# Designing a helical binder for a CbrC family protein

The target is a CbrC family protein from Geobacteraceae, possibly just one domain of it.

Target sequence: MVTFKYFDDPMKFSYLTEGEVACSICGSVEVCFDGGGFYGDRKIEAICPNCLKEGKLIDLEISTNEVTVPDLAEQLGSKELAQELTVIIEHCTPPLPTWQDKEWPFKDGDFCKFIKIASQSDFSNPEELFDAIDESLRFDHSATAFWEMLPEAEITCIEDGNYDTSFYLFMAGRNKIVTWDCN

Starting binder, a 64-residue minibinder: RKERIEQDYRKAKAEMRDRTEELRDELWDNPGLSPEEKARIKQQIKDLFLLMILTFLDYVELMA

This is the structural model for those sequences.
């Protein structure tokens, strides 16, 4: 099983081909990541998990996600580490299942690990959800308001999360970080 | 009455999605764009994303 540092379960929560198809890079017939939403001038139909992790998109200048952290090298204390992590997020990590953009959250010296599309089952109470929501996404709404927006039933795959809004659970170490957007 | 609110919301959302797609196509299908032109288009997309969120929050309040 191919694993990714910043994406916990891409087989459930990223964009996959319908069934097994030939990887556009190596020709292996397997369930691949769908290339339709990738960024870049070149287009590919599909990439298998191993080719994605190996960085086969780098030379094609195709990105799956975006790094938008200002002065990342300064925050990390290393230009080399900033370049390495940027390559991993933008070229070697499955795309986020977000409705809008695919900007990867950065907290406490590292990128957060994407876990799942969230539901009320992922939190003990509305205050836990509210405390996890990024401050820039709170828009003067209360913990109760966000709780009512969050689906009650567990979301177990990207197809189950077909709601007007989706909440995205990341981990920064032991801390829950939540972003959200709307369709 | 709530049906009209939902229809107005769905229409507004569709228009913003269509505009966002147009901007994405302009950004990613035109390799000759300058860095300044790309930044401007990216900002327009971000502005639309914020507008969609605010429109959704208004819709939720009206339907409450």
């Amino acid at each position: 099983m191919v694993t990714f540092k910043y994406f916990d379960d891409p087989m459930k929560f990223s964009y996959l081909t319908e069934g097994e198809v030939a990887c556009s890079i190596c020709g292996s017939v397997e369930v691949c990541f769908d290339g339709g939403g990738f960024y870049g001038d070149r287009k590919i139909e599909a990439i298998c998990p191993n080719c994605l992790k190996e960085g086969k998109l780098i030379d094609l200048e195709i990105s799956t996600n975006e790094v938008t952290v200002p002065d990342l090298a300064e925050q990390l204390g290393s230009k080399e580490l900033a370049q390495e992590l940027t390559v991993i997020i933008e070229h070697c990590t499955p795309p986020l299942p977000t409705w809008q953009d695919k900007e990867w959250p950065f907290k406490d010296g590292d990128f957060c690990k994407f876990i799942k599309i969230a539901s009320q089952s992922d939190f003990s109470n509305p205050e836990e959800l509210f405390d996890a929501i990024d401050e820039s996404l709170r828009f003067d709404h209360s913990a109760t308001a966000f709780w009512e927006m969050l689906p009650e039933a567990e979301i177990t795959c990207i197809e189950d999360g077909n709601y007007d809004t989706s909440f995205y659970l990341f981990m920064a170490g032991r801390n829950k970080i939540v972003t959200w957007d709307c369709n | 009455r709530k049906e009209r609110i939902e229809q107005d919301y769905r229409k507004a959302k569709a228009e913003m999605r269509d505009r966002t797609e147009e901007l994405r196509d302009e950004l990613w299908d035109n390799p000759g764009l300058s860095p300044e032109e790309k930044a401007r288009i990216k900002q327009q997309i971000k502005d639309l994303f914020l507008l969609m969120i605010l429109t959704f929050l208004d819709y939720v309040e009206l339907m409450a």

The target's site combines nonpolar side chains, including Phe139, Met149 and Trp180, with acidic loop residues such as Asp101, Glu103 and Asp164. All structures and binding outcomes here are computed predictions, not measurements. Each step makes replacements in the binder and is compared with the baseline, the best design so far.

## Step 1: Arg17Trp, Lys46Phe, Leu54Phe

Is this variant a gain, a loss or neutral for binding?

Result: A large predicted loss, with no reliable placement of the binder. Lys46 can no longer pair with target Glu103, but the bulkier groups near target Asn183 and Phe139 could also be responsible.

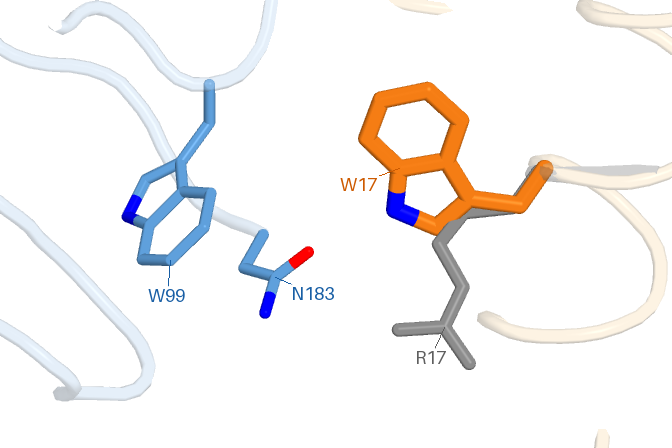
Arg17Trp overlaid on the earlier pose near Trp99 and Asn183, with the old side chain gray, the new one orange and target residues blue. In every panel, a dashed line is a polar contact in that particular model; the description keeps to bonds found in a majority of the models.

## Step 2: Ile53Lys

Which way does Ile53Lys shift affinity?

Result: Upward, by prediction; this becomes the baseline. Like isoleucine, this second-helix lysine lies against target Phe139 and Trp180, but it also reaches Leu137 and Asp181 and hydrogen-bonds to Gln100. Its long carbon chain and charged tip seem to suit this mixed surface.

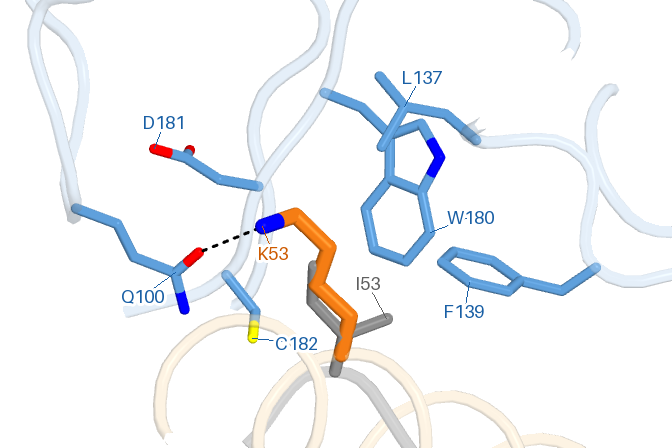
Ile53Lys among target Gln100, Phe139, Trp180 and Asp181.

## Step 3: Lys46Ser, Phe49Pro

Would these replacements compromise the binder's hold?

Result: Yes, severely, in the model. Serine forfeits the salt bridge to target Glu103. Proline still touches target Gln100 and Asp101, but may distort the second helix.

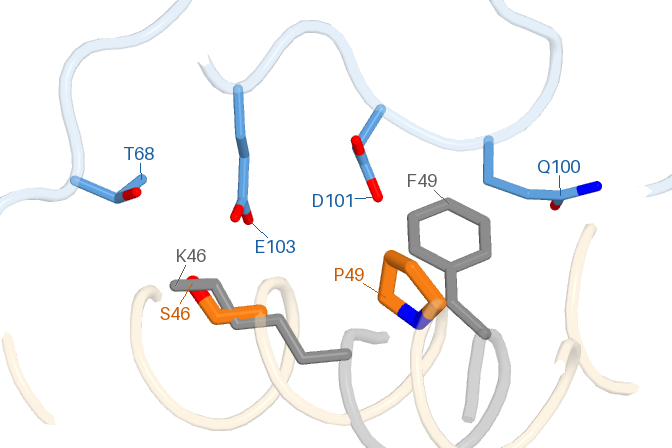
Lys46Ser and Phe49Pro near target Gln100, Asp101 and Glu103.

## Step 4: Phe56Lys, Leu57Trp

With only these differences, would binding stay the same?

Result: No, it is expected to fall sharply. The original pair covers nonpolar target residues, including Met149. In a different pose, Lys56 pairs with target Glu66 and Asp101, while Trp57 only grazes Gln100. The new salt bridges apparently cannot make up for the abandoned patch.

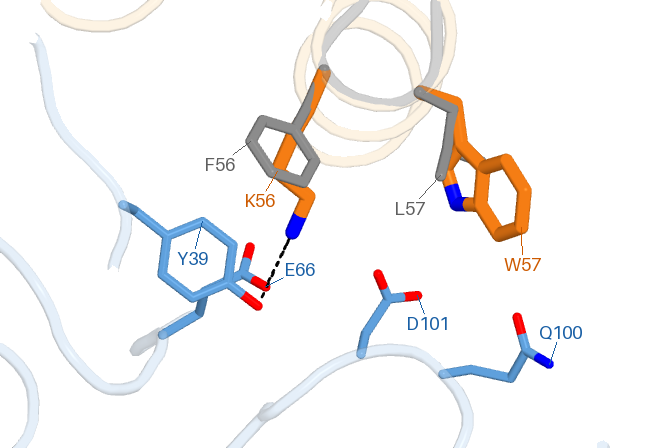
Phe56Lys and Leu57Trp near target Glu66, Gln100 and Asp101, with the old binder overlaid on the new pose.

## Step 5: Lys53Ala

Is Lys53Ala a gain, a loss or neutral?

Result: A large computed loss, leaving no trustworthy pose. A methyl group presumably can neither cover target Phe139 and Trp180 nor reach Gln100.

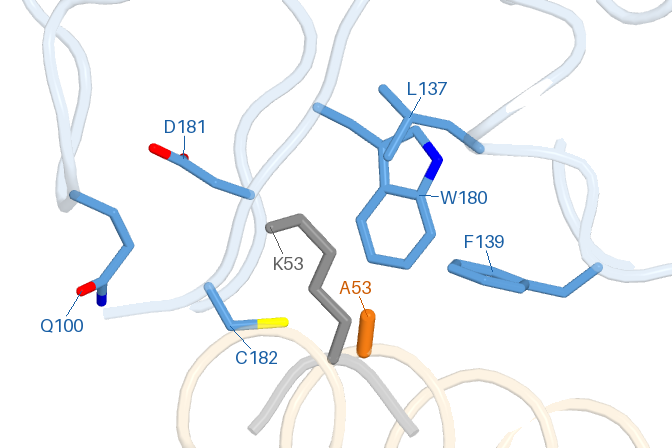
Lys53Ala with target Gln100, Phe139 and Trp180.

## Step 6: Phe49Tyr, Glu61Lys

In which direction does affinity move?

Result: It likely rises, and both replacements carry forward. Position 49 stays against target Gln100 and Asp101, position 61 stays against His141, and binder Phe56 now touches target Asp164. These contacts explain little, though an added hydroxyl and positive charge may suit the polar, acidic surroundings.

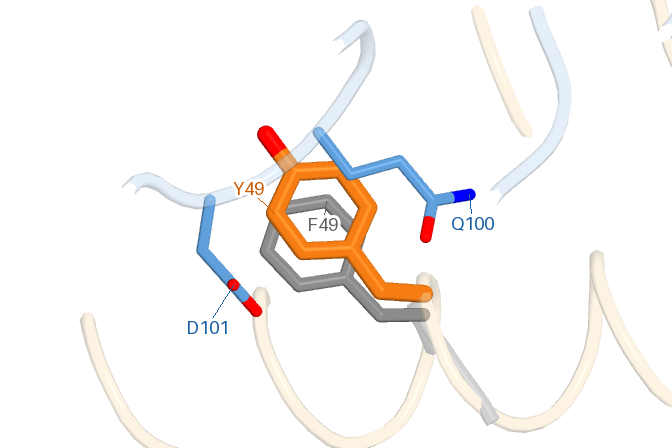
Phe49Tyr beside target Gln100 and Asp101.

## Step 7: Leu50Arg, Phe56Ile, Leu57Phe

Would this combination loosen the grip?

Result: Yes, greatly, the prediction says. Arg50 keeps contact with target Phe139 and bonds to the Ser136 backbone, but the pose shifts. Ile56 merely brushes target Asp164, and Phe57 finds no lasting partner. Being nonpolar seems insufficient here; shape probably matters too.

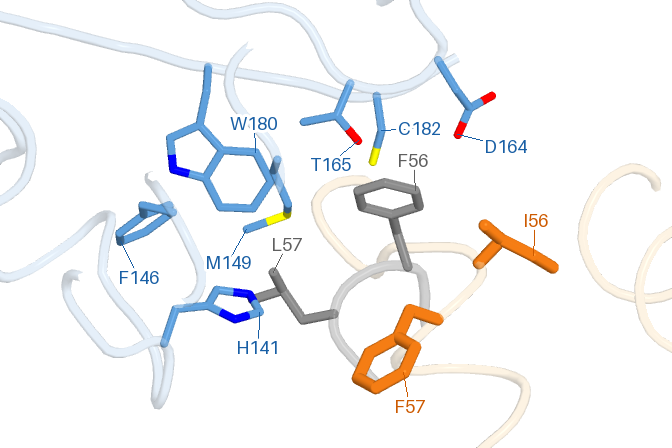
Phe56Ile and Leu57Phe near target Met149, Asp164 and Trp180.

## Step 8: Tyr49Arg, Lys61Leu

If nothing else changed, would binding hold steady?

Result: No, modelled binding drops steeply. Arg49 gains a salt bridge to target Glu66, and Leu61 still touches His141. However, binder Lys53 trades its bond to target Gln100 for salt bridges, and binder Lys13 loses target Asp164, disruptions that may outweigh the gains.

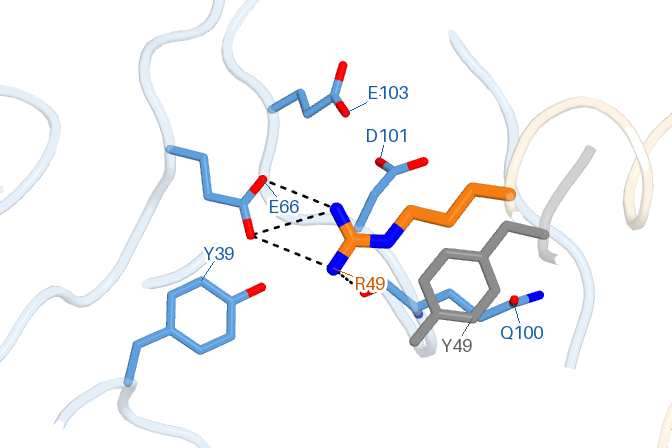
Tyr49Arg near target Glu66, Gln100 and Asp101.

## Step 9: Tyr49Leu, Phe56Asn, Val60Gln

Do these amount to a gain, a loss or neither?

Result: A large predicted loss. Leu49 gives up target Asp101, while Asn56 bonds to Thr165 but leaves Met149 and Asp164. Gln60, like valine, touches target Met149. Removing both aromatic rings plausibly leaves too much surface uncovered.

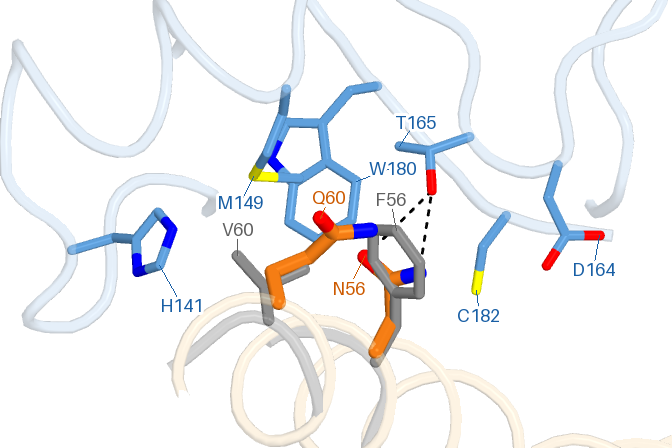
Phe56Asn and Val60Gln near target Met149, Thr165 and Cys182.

## Step 10: Arg17Lys

Which way does Arg17Lys move affinity?

Result: Neither way; it is likely about unchanged, and the baseline stays. On the first helix, lysine hydrogen-bonds to target Asn183, which arginine only skims. An exposed bond may add little because water competes for it.

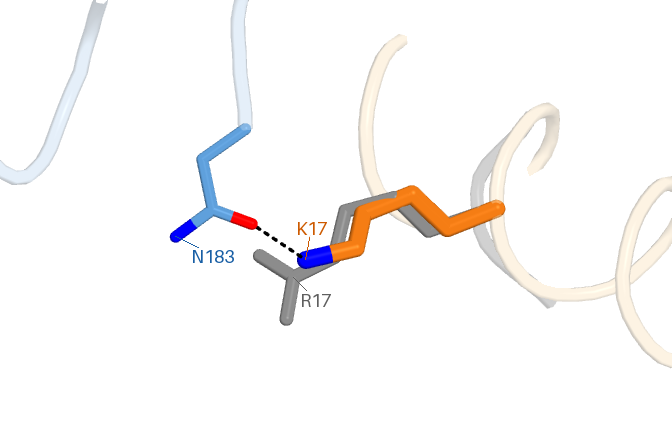
Arg17Lys beside target Asn183.

## Step 11: Lys38Tyr, Tyr49Arg, Leu57Gln

Would these replacements undermine the hold?

Result: Yes, it is expected to weaken greatly. Tyr38 loses the salt bridge to target Asp41, while Arg49 forms one with Asp101. Gln57 turns toward the target's Asp140 backbone and leaves Phe139, Met149 and Trp180, a plausible source of the loss.

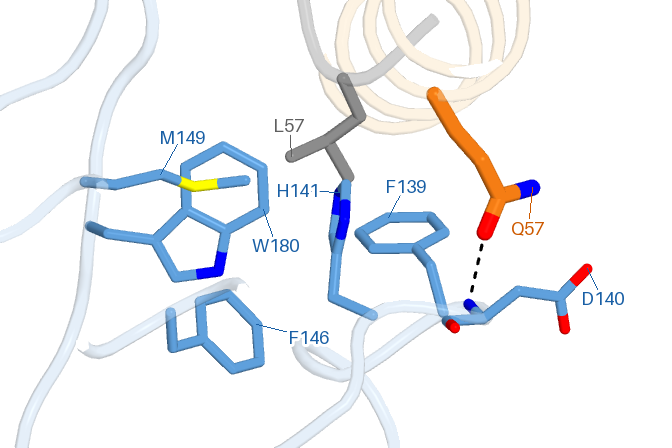
Leu57Gln among target Phe139, Asp140, Met149 and Trp180.

## Step 12: Tyr49Asn

With Tyr49Asn alone, would binding remain the same?

Result: No, predicted binding decreases. Asparagine hydrogen-bonds to target Gln100 and Asp101, where tyrosine rests against them, and binder Val60 loses target Met149. A broad ring seems more valuable here than extra hydrogen bonds.

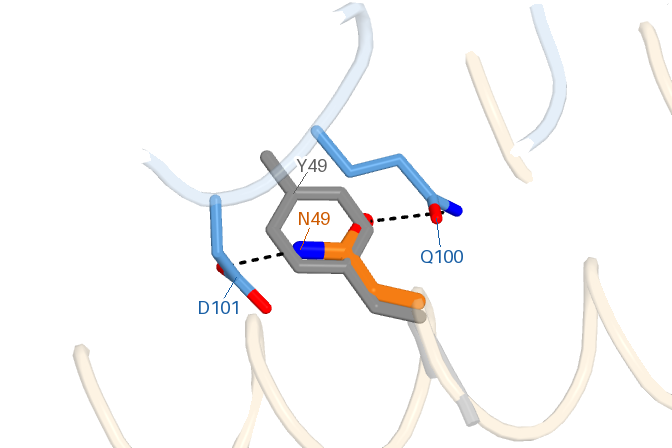
Tyr49Asn beside target Gln100 and Asp101.

## Step 13: Thr20Ile, Lys38Arg, Lys53Ile

Is this a gain, a loss or neutral?

Result: A large modelled loss. Position 20 has no stable contact either way, and Arg38 preserves the bridge to target Asp41. Ile53 retains only target Phe139 and Trp180; since this reverses step 2, it is the likeliest cause.

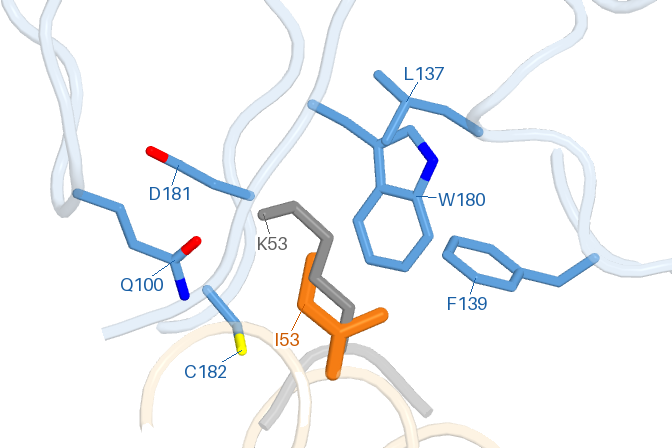
Lys53Ile with target Gln100, Phe139, Trp180 and Asp181.

## Step 14: Lys38Met

Where does Lys38Met take affinity?

Result: Predicted affinity stays about level, and the baseline keeps Lys38. Methionine drops the salt bridge to target Asp41 and finds no firm substitute, so that pairing appears dispensable.

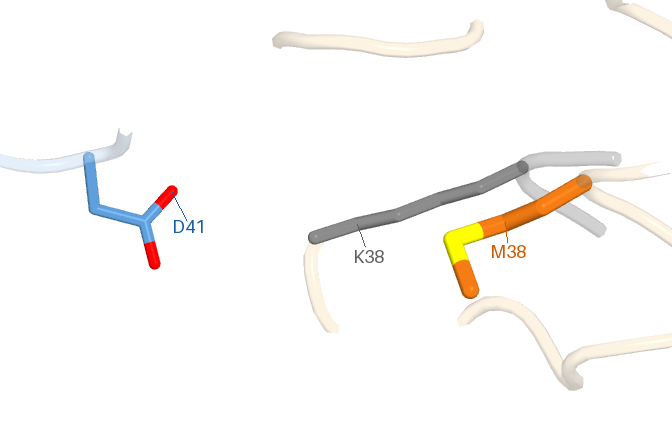
Lys38Met near target Asp41.

## Step 15: Arg17Lys, Phe56Leu, Val60Arg

Would these replacements compromise the hold?

Result: Unlikely; the computed hold tightens, making this the baseline. Lys17 bonds to target Asn183. Leu56 keeps target Thr165 and Cys182 but releases Met149 and Asp164, while Arg60 maintains contact with Met149. Arg17Lys alone is neutral, so the gain probably involves position 56, position 60 or both, though the contacts do not show how.

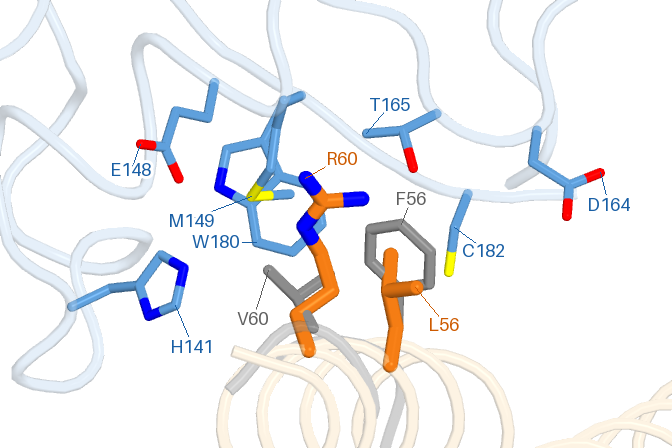
Phe56Leu and Val60Arg near target Glu148, Met149, Thr165 and Cys182.

## Step 16: Lys46Glu, Lys53Val

Were these the only changes, would binding be preserved?

Result: No, it is predicted to fall sharply, with no dependable pose. Lys46 pairs with target Glu66, Asp101 and Glu103, which should repel glutamate. Valine also lacks the reach of Lys53 toward target Gln100, so either replacement could be responsible.

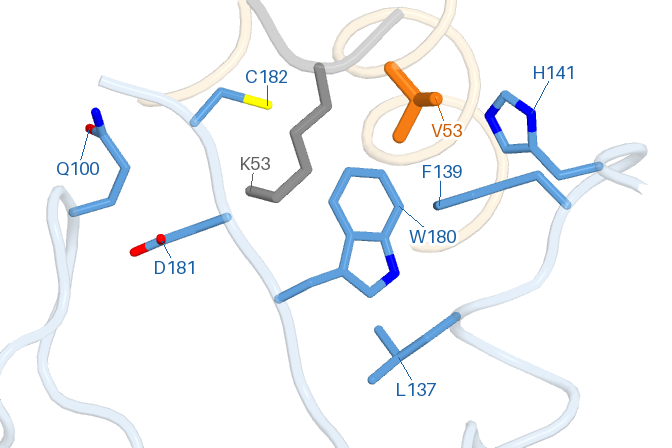
Lys53Val with target Gln100, Phe139 and Trp180.

## Step 17: Lys17Glu

Is Lys17Glu a gain, a loss or neutral?

Result: A predicted loss. The bond to target Asn183 fades to a glancing touch, and binder Lys13 loses its bridge to target Asp164. A negative charge probably suits this acidic region poorly.

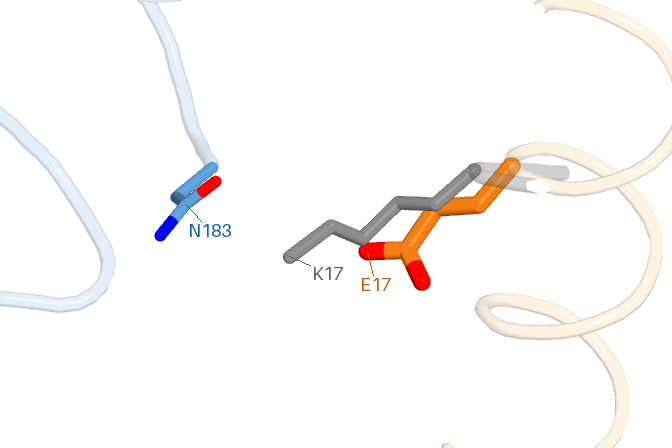
Lys17Glu beside target Asn183.

## What this target wants

The best design comes from step 15 and carries Arg17Lys, Phe49Tyr, Ile53Lys, Phe56Leu, Val60Arg and Glu61Lys. It is predicted to bind far better than the start, with a confidently modelled interface.

Final sequence: RKERIEQDYRKAKAEMKDRTEELRDELWDNPGLSPEEKARIKQQIKDLYLLMKLTLLDYRKLMA

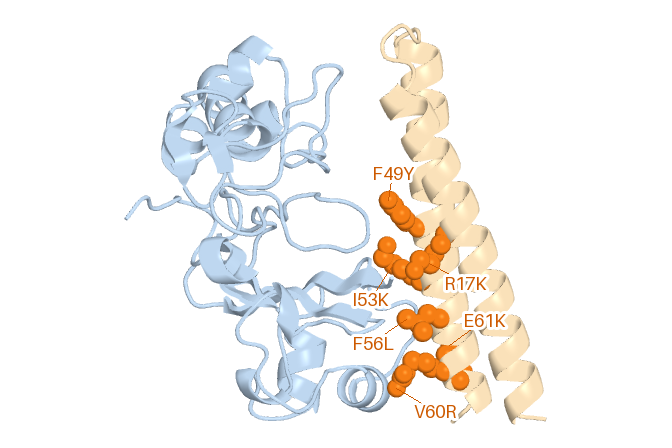
The final complex, with the target pale blue, the binder pale orange and side chains that differ from the start as orange spheres.

The predictions favor an interface carried by the binder's second helix. The clearest preference is lysine at 53, lying along target Phe139 and Trp180 and bonding to Gln100. An aromatic ring at 49 suits target Gln100 and Asp101. Leucines at 50, 54, 56 and 57 cover the nonpolar patch, although none is tested alone.

Around that core, the predictions favor positive side chains: at 46 facing target Glu66, Asp101 and Glu103, at 13 and 17 near Asp164 and Asn183, and perhaps at 60 and 61. Position 38 can do without its charge. They argue against shortening 53, placing acids at 17 or probably 46, and trading ring or nonpolar contact at 49, 56 and 57 for polar bonds.